# Tuning a nanobody against an archaeal PemK/MazF toxin

The target is an archaeal PemK/MazF family toxin from a type II toxin-antitoxin system.

Target sequence: MRYVGQHRLIYLWCNILAVKWKNFKTKFKEIWQVDVTYTDTQSHEQKGLRPCLIIKEFKTGYMVLVIPFTGELGAERFPYTTKIEKSKENGLDSDSIALVFQMKSISKKRFKYKRGKISSNKYNNIEIHIKNIFSLM

The site comprises several strands and neighboring loops, with many charged side chains. The binder is a nanobody, numbered sequentially along its chain rather than by an antibody scheme.

Starting nanobody: QVQLQESGGGLVQAGGSLRLSCAASGSTVSERTMGWYRQAPGKEREFVAAILSAGIASYADSVKGRFTISRDNAKNTVYLQMNSLKPEDTAVYYCAVDLSDRFDGQYWGQGTQVTVSS

Modelled complex:
Amino acid sequence: MRYVGQHRLIYLWCNILAVKWKNFKTKFKEIWQVDVTYTDTQSHEQKGLRPCLIIKEFKTGYMVLVIPFTGELGAERFPYTTKIEKSKENGLDSDSIALVFQMKSISKKRFKYKRGKISSNKYNNIEIHIKNIFSLM
Amino acid sequence: QVQLQESGGGLVQAGGSLRLSCAASGSTVSERTMGWYRQAPGKEREFVAAILSAGIASYADSVKGRFTISRDNAKNTVYLQMNSLKPEDTAVYYCAVDLSDRFDGQYWGQGTQVTVSS
């Protein structure tokens, strides 16, 4: 059972990296382009780069809770998803599906640039899914 | 298939300017997010600038106020105007297309060397 030792090493490594990435801030309801893969290749076809909705930047200043988007519109058939139409305000290149059930914490090292901000109306739809996932009704 | 061809790199004195160009084929620059990344020797590739399909530009903090990204839709070309260049801007600069509508979408070209002396 390898719970404590590995967690301590991860925390130490994250603290060192957090000092290097404190130079920008994210805000609630922003949409950022984020690399969600574990491997960064220098090839012409890089995987895992996608828009993500900012839910919470944690006090450490380097970890951010996000909801990733996909351009595969068929994903709308799955529960806990919301369609987000592209707009000037949100900065999406195409209509996308917010995958609320894939909410996760991601290092700011993986953040590339801000795209825009989600509308309050669409965020309200996402919030309903969040409440249902956590049984907070 | 997306093809990107960078040009405009070279040697320049600190404080000088360069304009990089990226001609695209197989993708329309106005329909996609186009970006510039750079890689210095011994460092990881880092984000420099992006221009969204909506026309809004984003910049890394290290270049904000000095670099300007733009595009010419008629020429299907993206530009990076680099002013007030510093030695730490020395790197290979890569043009990129972000395929934000897919899981696995980014293409970039072969890169162009920028060297800032003194």

All structures and binding outcomes here are computer predictions, not measurements. Each trial mutated the baseline, meaning the best design up to that point.

## Trial 1: A50→M + D101→Y

The binder's A50, in CDR2, rested against target Y113, while D101 in CDR3 only grazed target G71, E72 and S94. The double mutant ranked worse and was dropped.

M50 still met target Y113, and Y101 settled against target P51, T70 and G71, but the binder's framework residue F47 lost contact with target K112. Methionine may have crowded that area, though either mutation could have been responsible.

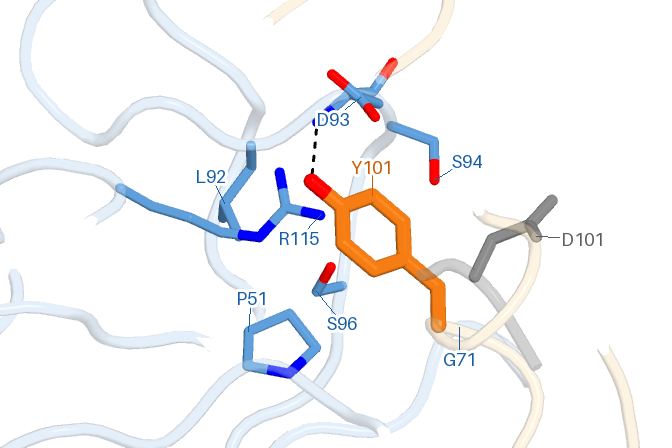
D101→Y near target P51, T70's neighbor G71, and S94, with the old side chain in gray, the new one in orange and target residues in blue. The close-ups each come from a single predicted structure, whose polar contacts are dashed; only those that persist from model to model count as bonds in the text.

## Trial 2: D104→T

D104, in CDR3, had no lasting contact with the target. Threonine left the ranking essentially unchanged, and the baseline stood. It made no lasting contact either, so removing the charge appeared to accomplish little by itself.

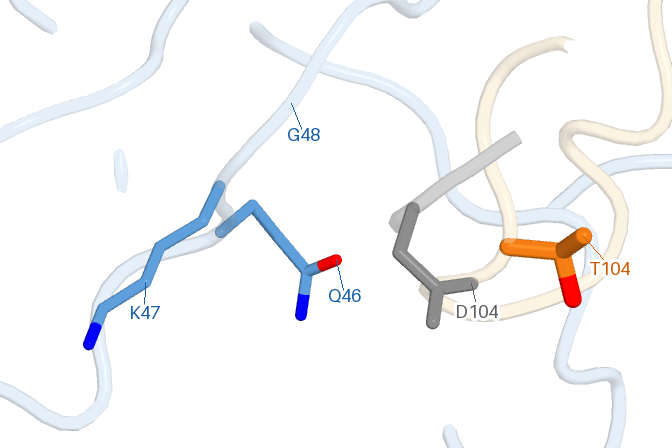
D104→T with target Q46, K47 and G48.

## Trial 3: E31→R + R102→K

E31 in CDR1 brushed target D93, and R102 in CDR3 had no stable partner. The pair ranked about level with the baseline and was not kept.

R31 also just brushed target D93, while K102 skimmed target R50 and E72. Placing a positive charge near an aspartate did not produce a salt bridge.

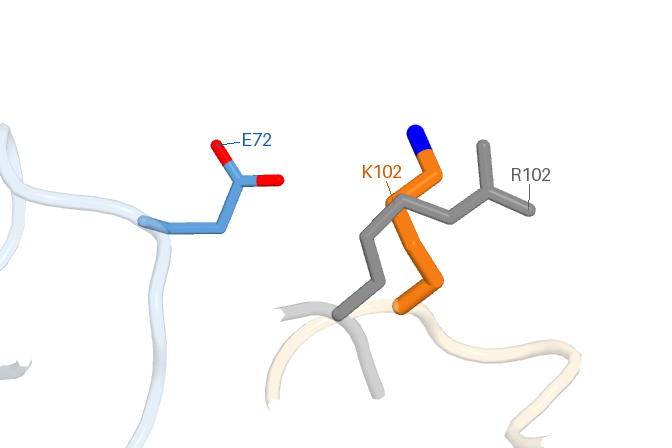
R102→K beside target E72.

## Trial 4: S53→N

S53 in CDR2 lay against target D93, hydrogen bonding to it through both backbone and side chain. Predicted binding hardly moved with asparagine, so serine stayed.

N53 retained only a faint contact with target D93. The contacts do not explain why losing those bonds cost so little.

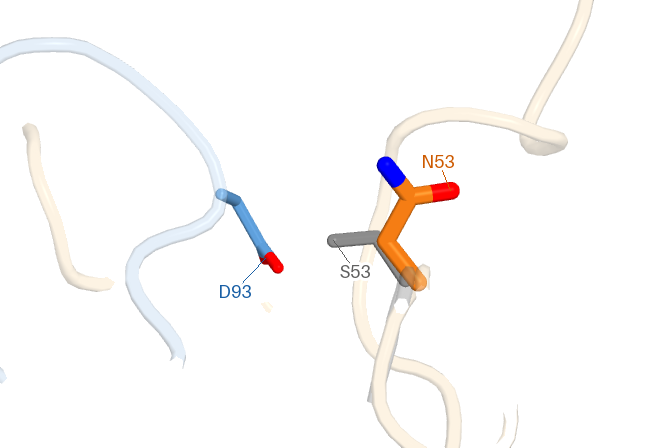
S53→N beside target D93, with the old binder overlaid on the new pose.

## Trial 5: G105→W

G105 in CDR3 made glancing contact with target L49. Tryptophan was predicted to weaken binding and was discarded.

The nanobody adopted a different pose, in which W105 merely grazed target F78. The original arrangement may have needed glycine's small size or backbone flexibility.

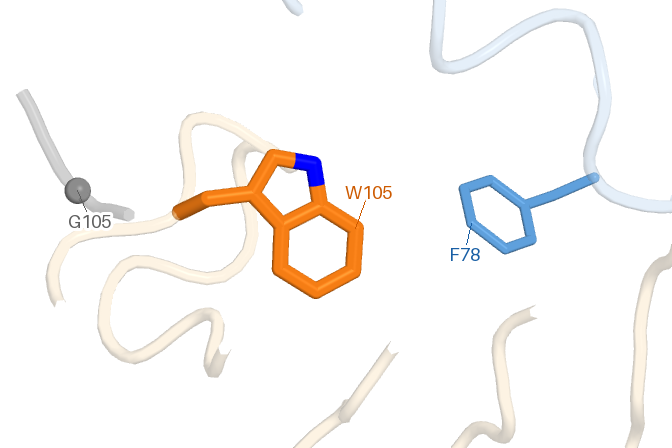
G105→W near target F78, with the old binder overlaid on the new pose.

## Trial 6: L52→K

L52 in CDR2 nestled against target G91, Y113 and R115. The lysine variant ranked far lower, and leucine was retained.

No reliable binding pose emerged. Lysine probably disrupted a snug nonpolar contact while bringing a positive charge close to target R115.

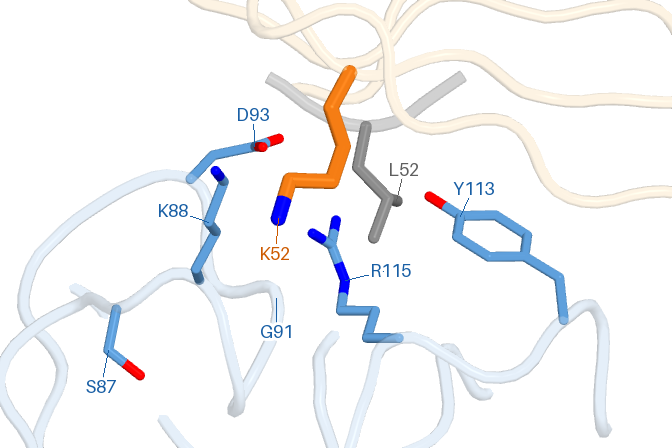
L52→K among target K88, G91, D93, Y113 and R115.

## Trial 7: D104→Y

The binder's D104 still lacked a steady partner on the target. With tyrosine there, the design ranked higher and became the baseline.

Y104 lay against target R50, P51, T70 and G71 and hydrogen bonded to target S96. The pose shifted, giving the binder's S100 a backbone hydrogen bond to target S94, and its R102 close contact and a salt bridge with target E72. The long aromatic side chain apparently reached a surface that aspartate and threonine could not.

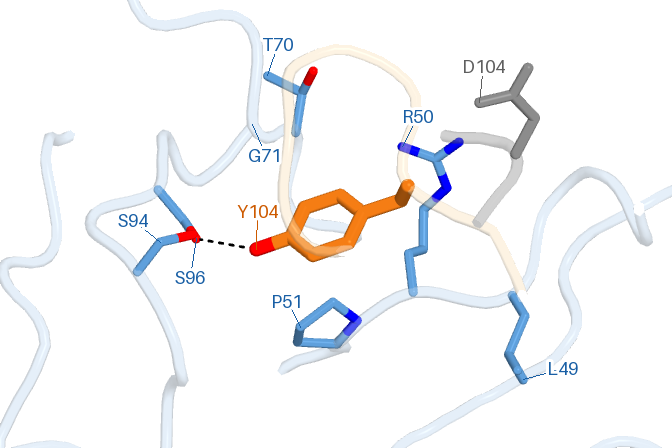
D104→Y with target R50, P51, T70, G71 and S96, the old binder overlaid on the new pose.

## Trial 8: T33→M

T33 in CDR1 hydrogen bonded to target D93 and R115, added a backbone bond to that aspartate, and leaned on target Y113. Methionine was predicted to diminish binding sharply and was rejected.

The variant could not be placed on the target with confidence. Methionine is longer and lacks threonine's hydroxyl, so both crowding and lost hydrogen bonds were plausible causes.

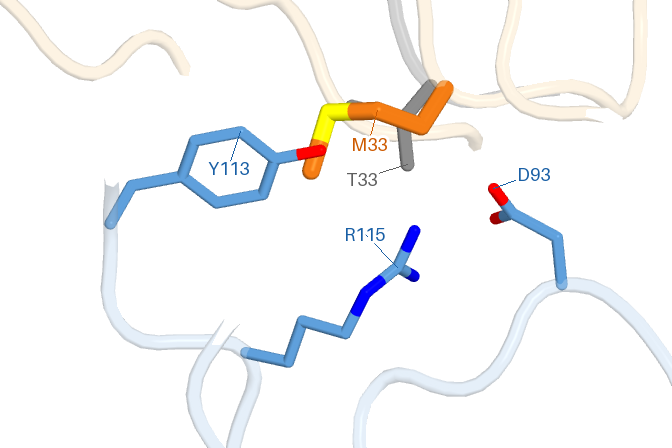
T33→M among target D93, Y113 and R115.

## Trial 9: S53→K + Q106→I

The binder's S53 hydrogen bonded to target D93, and Q106 in CDR3 rested on target L49. Together the mutations ranked worse, leaving the baseline in place.

I106 kept the contact with target L49. K53 touched target D93 without hydrogen bonding and approached the positive target K86. As the pose shifted, the binder's D101 gained a hydrogen bond to target S94, but its L52, S100 and R102 lost contacts with target G91, S94 and E72, respectively. Since asparagine had shed the same bonds at little cost, charge repulsion was a likelier culprit, though I106 could not be excluded.

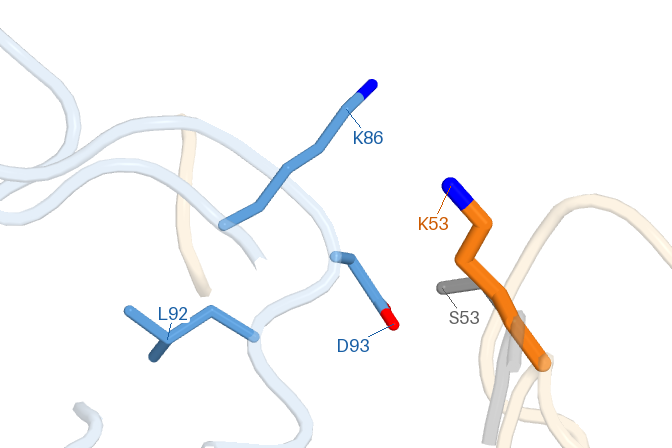
S53→K near target K86, L92 and D93.

## Trial 10: A50→Y + Y104→F

The binder's A50 sat against target Y113, while its Y104 covered target R50, P51, T70 and G71 and bonded to target S96. This combination ranked far worse and was set aside.

It yielded no dependable pose. Phenylalanine lacks the hydroxyl needed for the bond to target S96, and tyrosine may have been too bulky for position 50. The latter would agree with the A50→M trial, but neither trial changed that position alone.

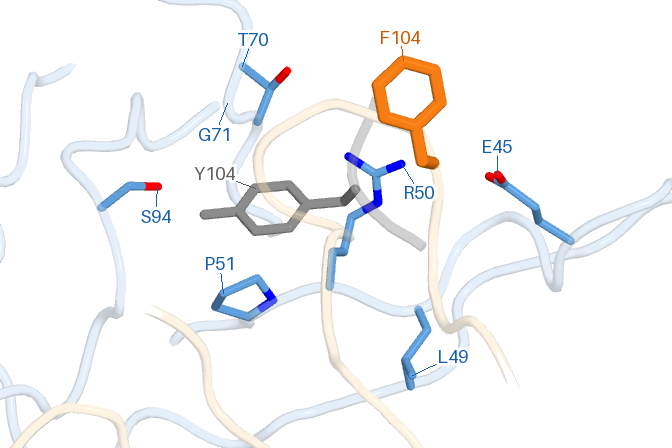
Y104→F near target R50, P51, T70 and G71, with the variant overlaid on the earlier design's pose.

## Trial 11: D98→E + F103→D

In the baseline's CDR3, D98 hydrogen bonded to target Y113 and formed a salt bridge with target R115, while F103 only skimmed target R50. The pair was predicted to boost binding, and both mutations were carried forward.

E98 preserved both interactions and reached target Q33, touching it and adding a hydrogen bond. D103 formed a salt bridge and a backbone hydrogen bond with target R50, and also bonded to target T70 and the backbone of target G71. Nearby, the binder's S100 exchanged its backbone bond to target S94 for a side-chain bond.

There were apparent costs: E98 came near the negative target D93, and D103 pressed against target E72. The binder's T33 and R102 also stopped resting on target Y113 and E72, respectively. The added polar bonds presumably outweighed these, although each mutation's share remained unknown.

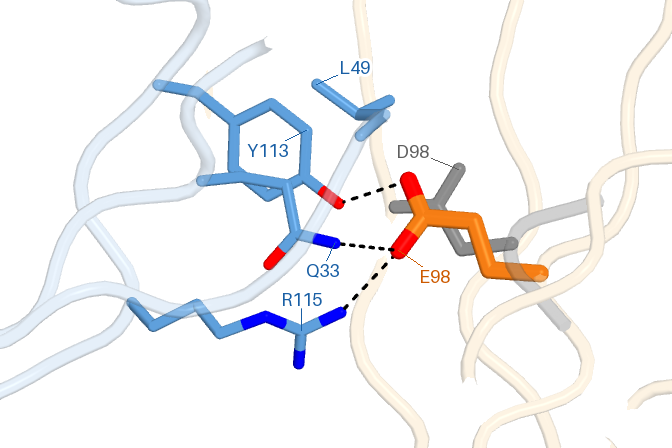
D98→E among target Q33, L49, Y113 and R115.

## Trial 12: A54→N

A54 in CDR2 had initially touched target K88 but by now had no persistent contact. Asparagine ranked better and joined the baseline.

N54 hydrogen bonded to the backbone of target K88. Its amide probably helped by engaging a polar group that alanine's methyl could not bond to.

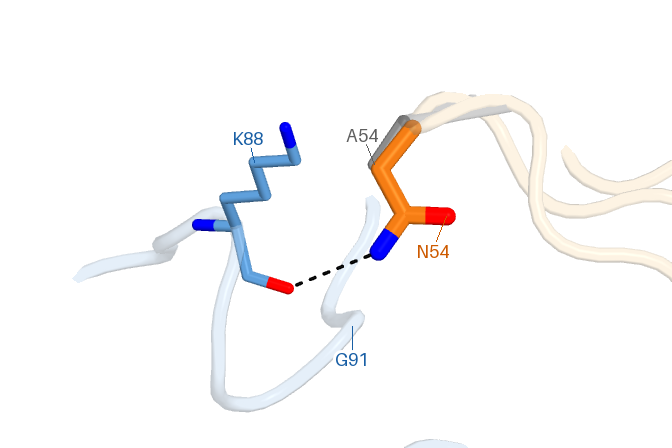
A54→N beside target K88 and G91.

## Trial 13: I56→R + L99→R

Neither I56 in CDR2 nor L99 in CDR3 consistently touched the target. Two arginines made no appreciable difference to the ranking and were not adopted.

R56 bonded to the backbone of target R115, while R99 found no partner. The binder's Y104 gained contact with target F69, but its S53 and D103 lost backbone bonds to target D93 and R50, respectively. Gains and losses may have cancelled.

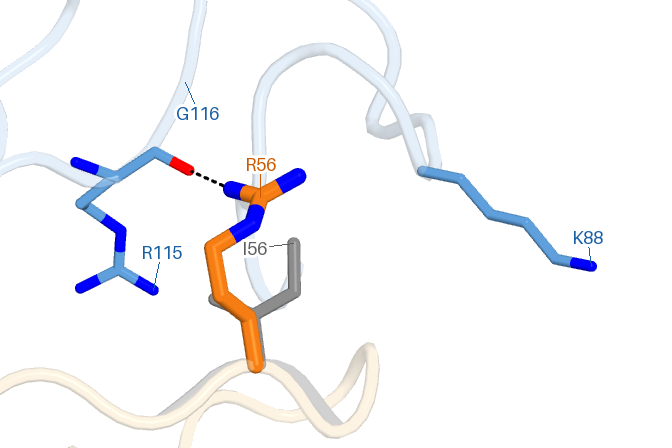
I56→R near target K88, R115 and G116.

## Trial 14: E31→D + R32→N

Both E31 and R32 in CDR1 lightly touched target D93. The variant ranked much like the baseline, which was kept.

D31 and N32 remained just as peripheral. The binder's E98 no longer sat close to target D93, and its Y104 lost contact with target G71. As with E31→R, this edge of CDR1 seemed to matter little.

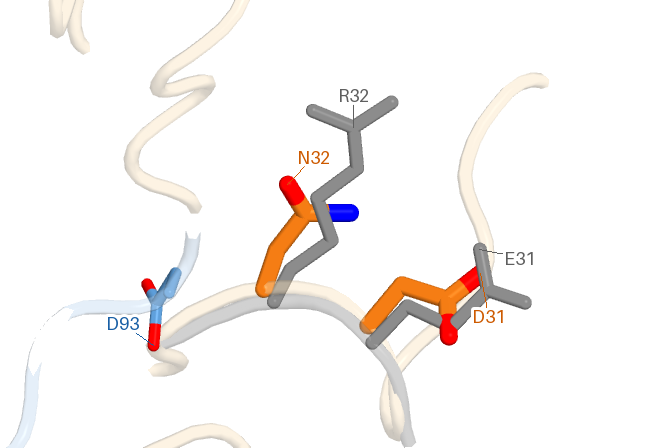
E31→D + R32→N near target D93.

## Trial 15: T33→W

The binder's T33 still held its hydrogen bonds to target D93 and R115. Tryptophan was predicted to weaken binding greatly and was not carried forward.

No convincing pose was found. The large ring probably could neither fit the space nor reproduce the hydroxyl's bonds.

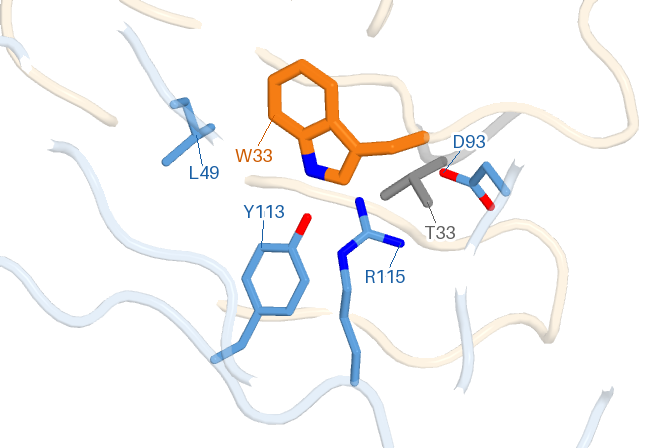
T33→W among target L49, D93, Y113 and R115.

## Trial 16: T33→E

Glutamate was tried at the same CDR1 position, where threonine linked target D93 and R115. It ranked far lower, so threonine remained.

Again the pose was uncertain. Glutamate could in principle pair with target R115, but it would also face the negative target D93. All three replacements were larger than threonine and lacked its hydroxyl, suggesting a need for a compact hydrogen-bonding residue.

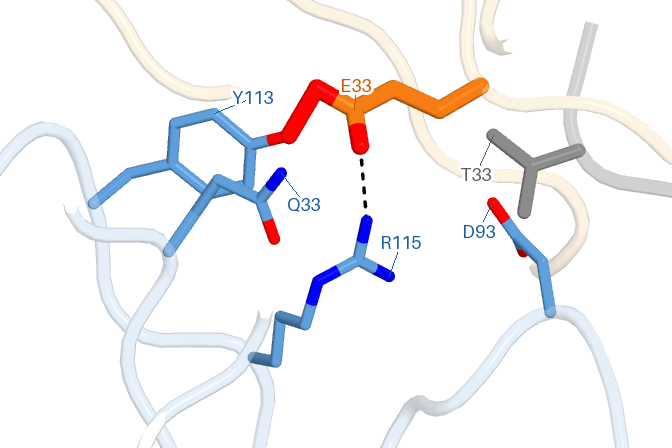
T33→E among target Q33, D93, Y113 and R115.

## The final design

The best design came from trial 12 and carried A54→N + D98→E + F103→D + D104→Y. It ranked far better than the starting nanobody, and its interface was predicted with confidence.

Final nanobody: QVQLQESGGGLVQAGGSLRLSCAASGSTVSERTMGWYRQAPGKEREFVAAILSNGIASYADSVKGRFTISRDNAKNTVYLQMNSLKPEDTAVYYCAVELSDRDYGQYWGQGTQVTVSS

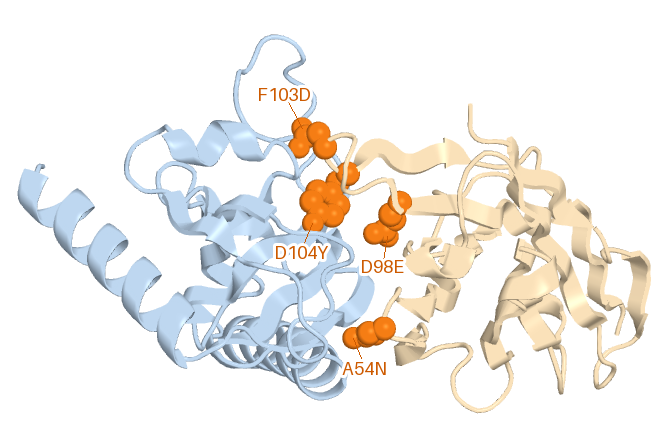
The whole final complex, with the target in pale blue, the binder in pale orange and side chains that differ from the start as orange spheres.

## What this target wants from a binder

Around target D93, Y113 and R115, the predictions favored keeping the binder's small, hydroxyl-bearing T33 and nonpolar L52. The binder's F47, A50 and S58 also lined target Y113, and a neutral amide at binder position 54 suited the backbone of target K88.

In CDR3, they favored tyrosine at 104, with its ring across target R50, P51, T70 and G71 and its hydroxyl toward target S96. They also favored two acids, tested only together: E98 facing target Q33, Y113 and R115, and D103 facing target R50, T70 and G71.

The predictions argued against larger residues at binder position 33, lysine at 52 and tryptophan at 105. Bulk at 50, lysine at 53 and loss of the hydroxyl at 104 were also suspect, though each was tested only alongside another mutation. The substitutions tried at binder positions 31, 32, 56, 99 and 102 brought no clear predicted benefit.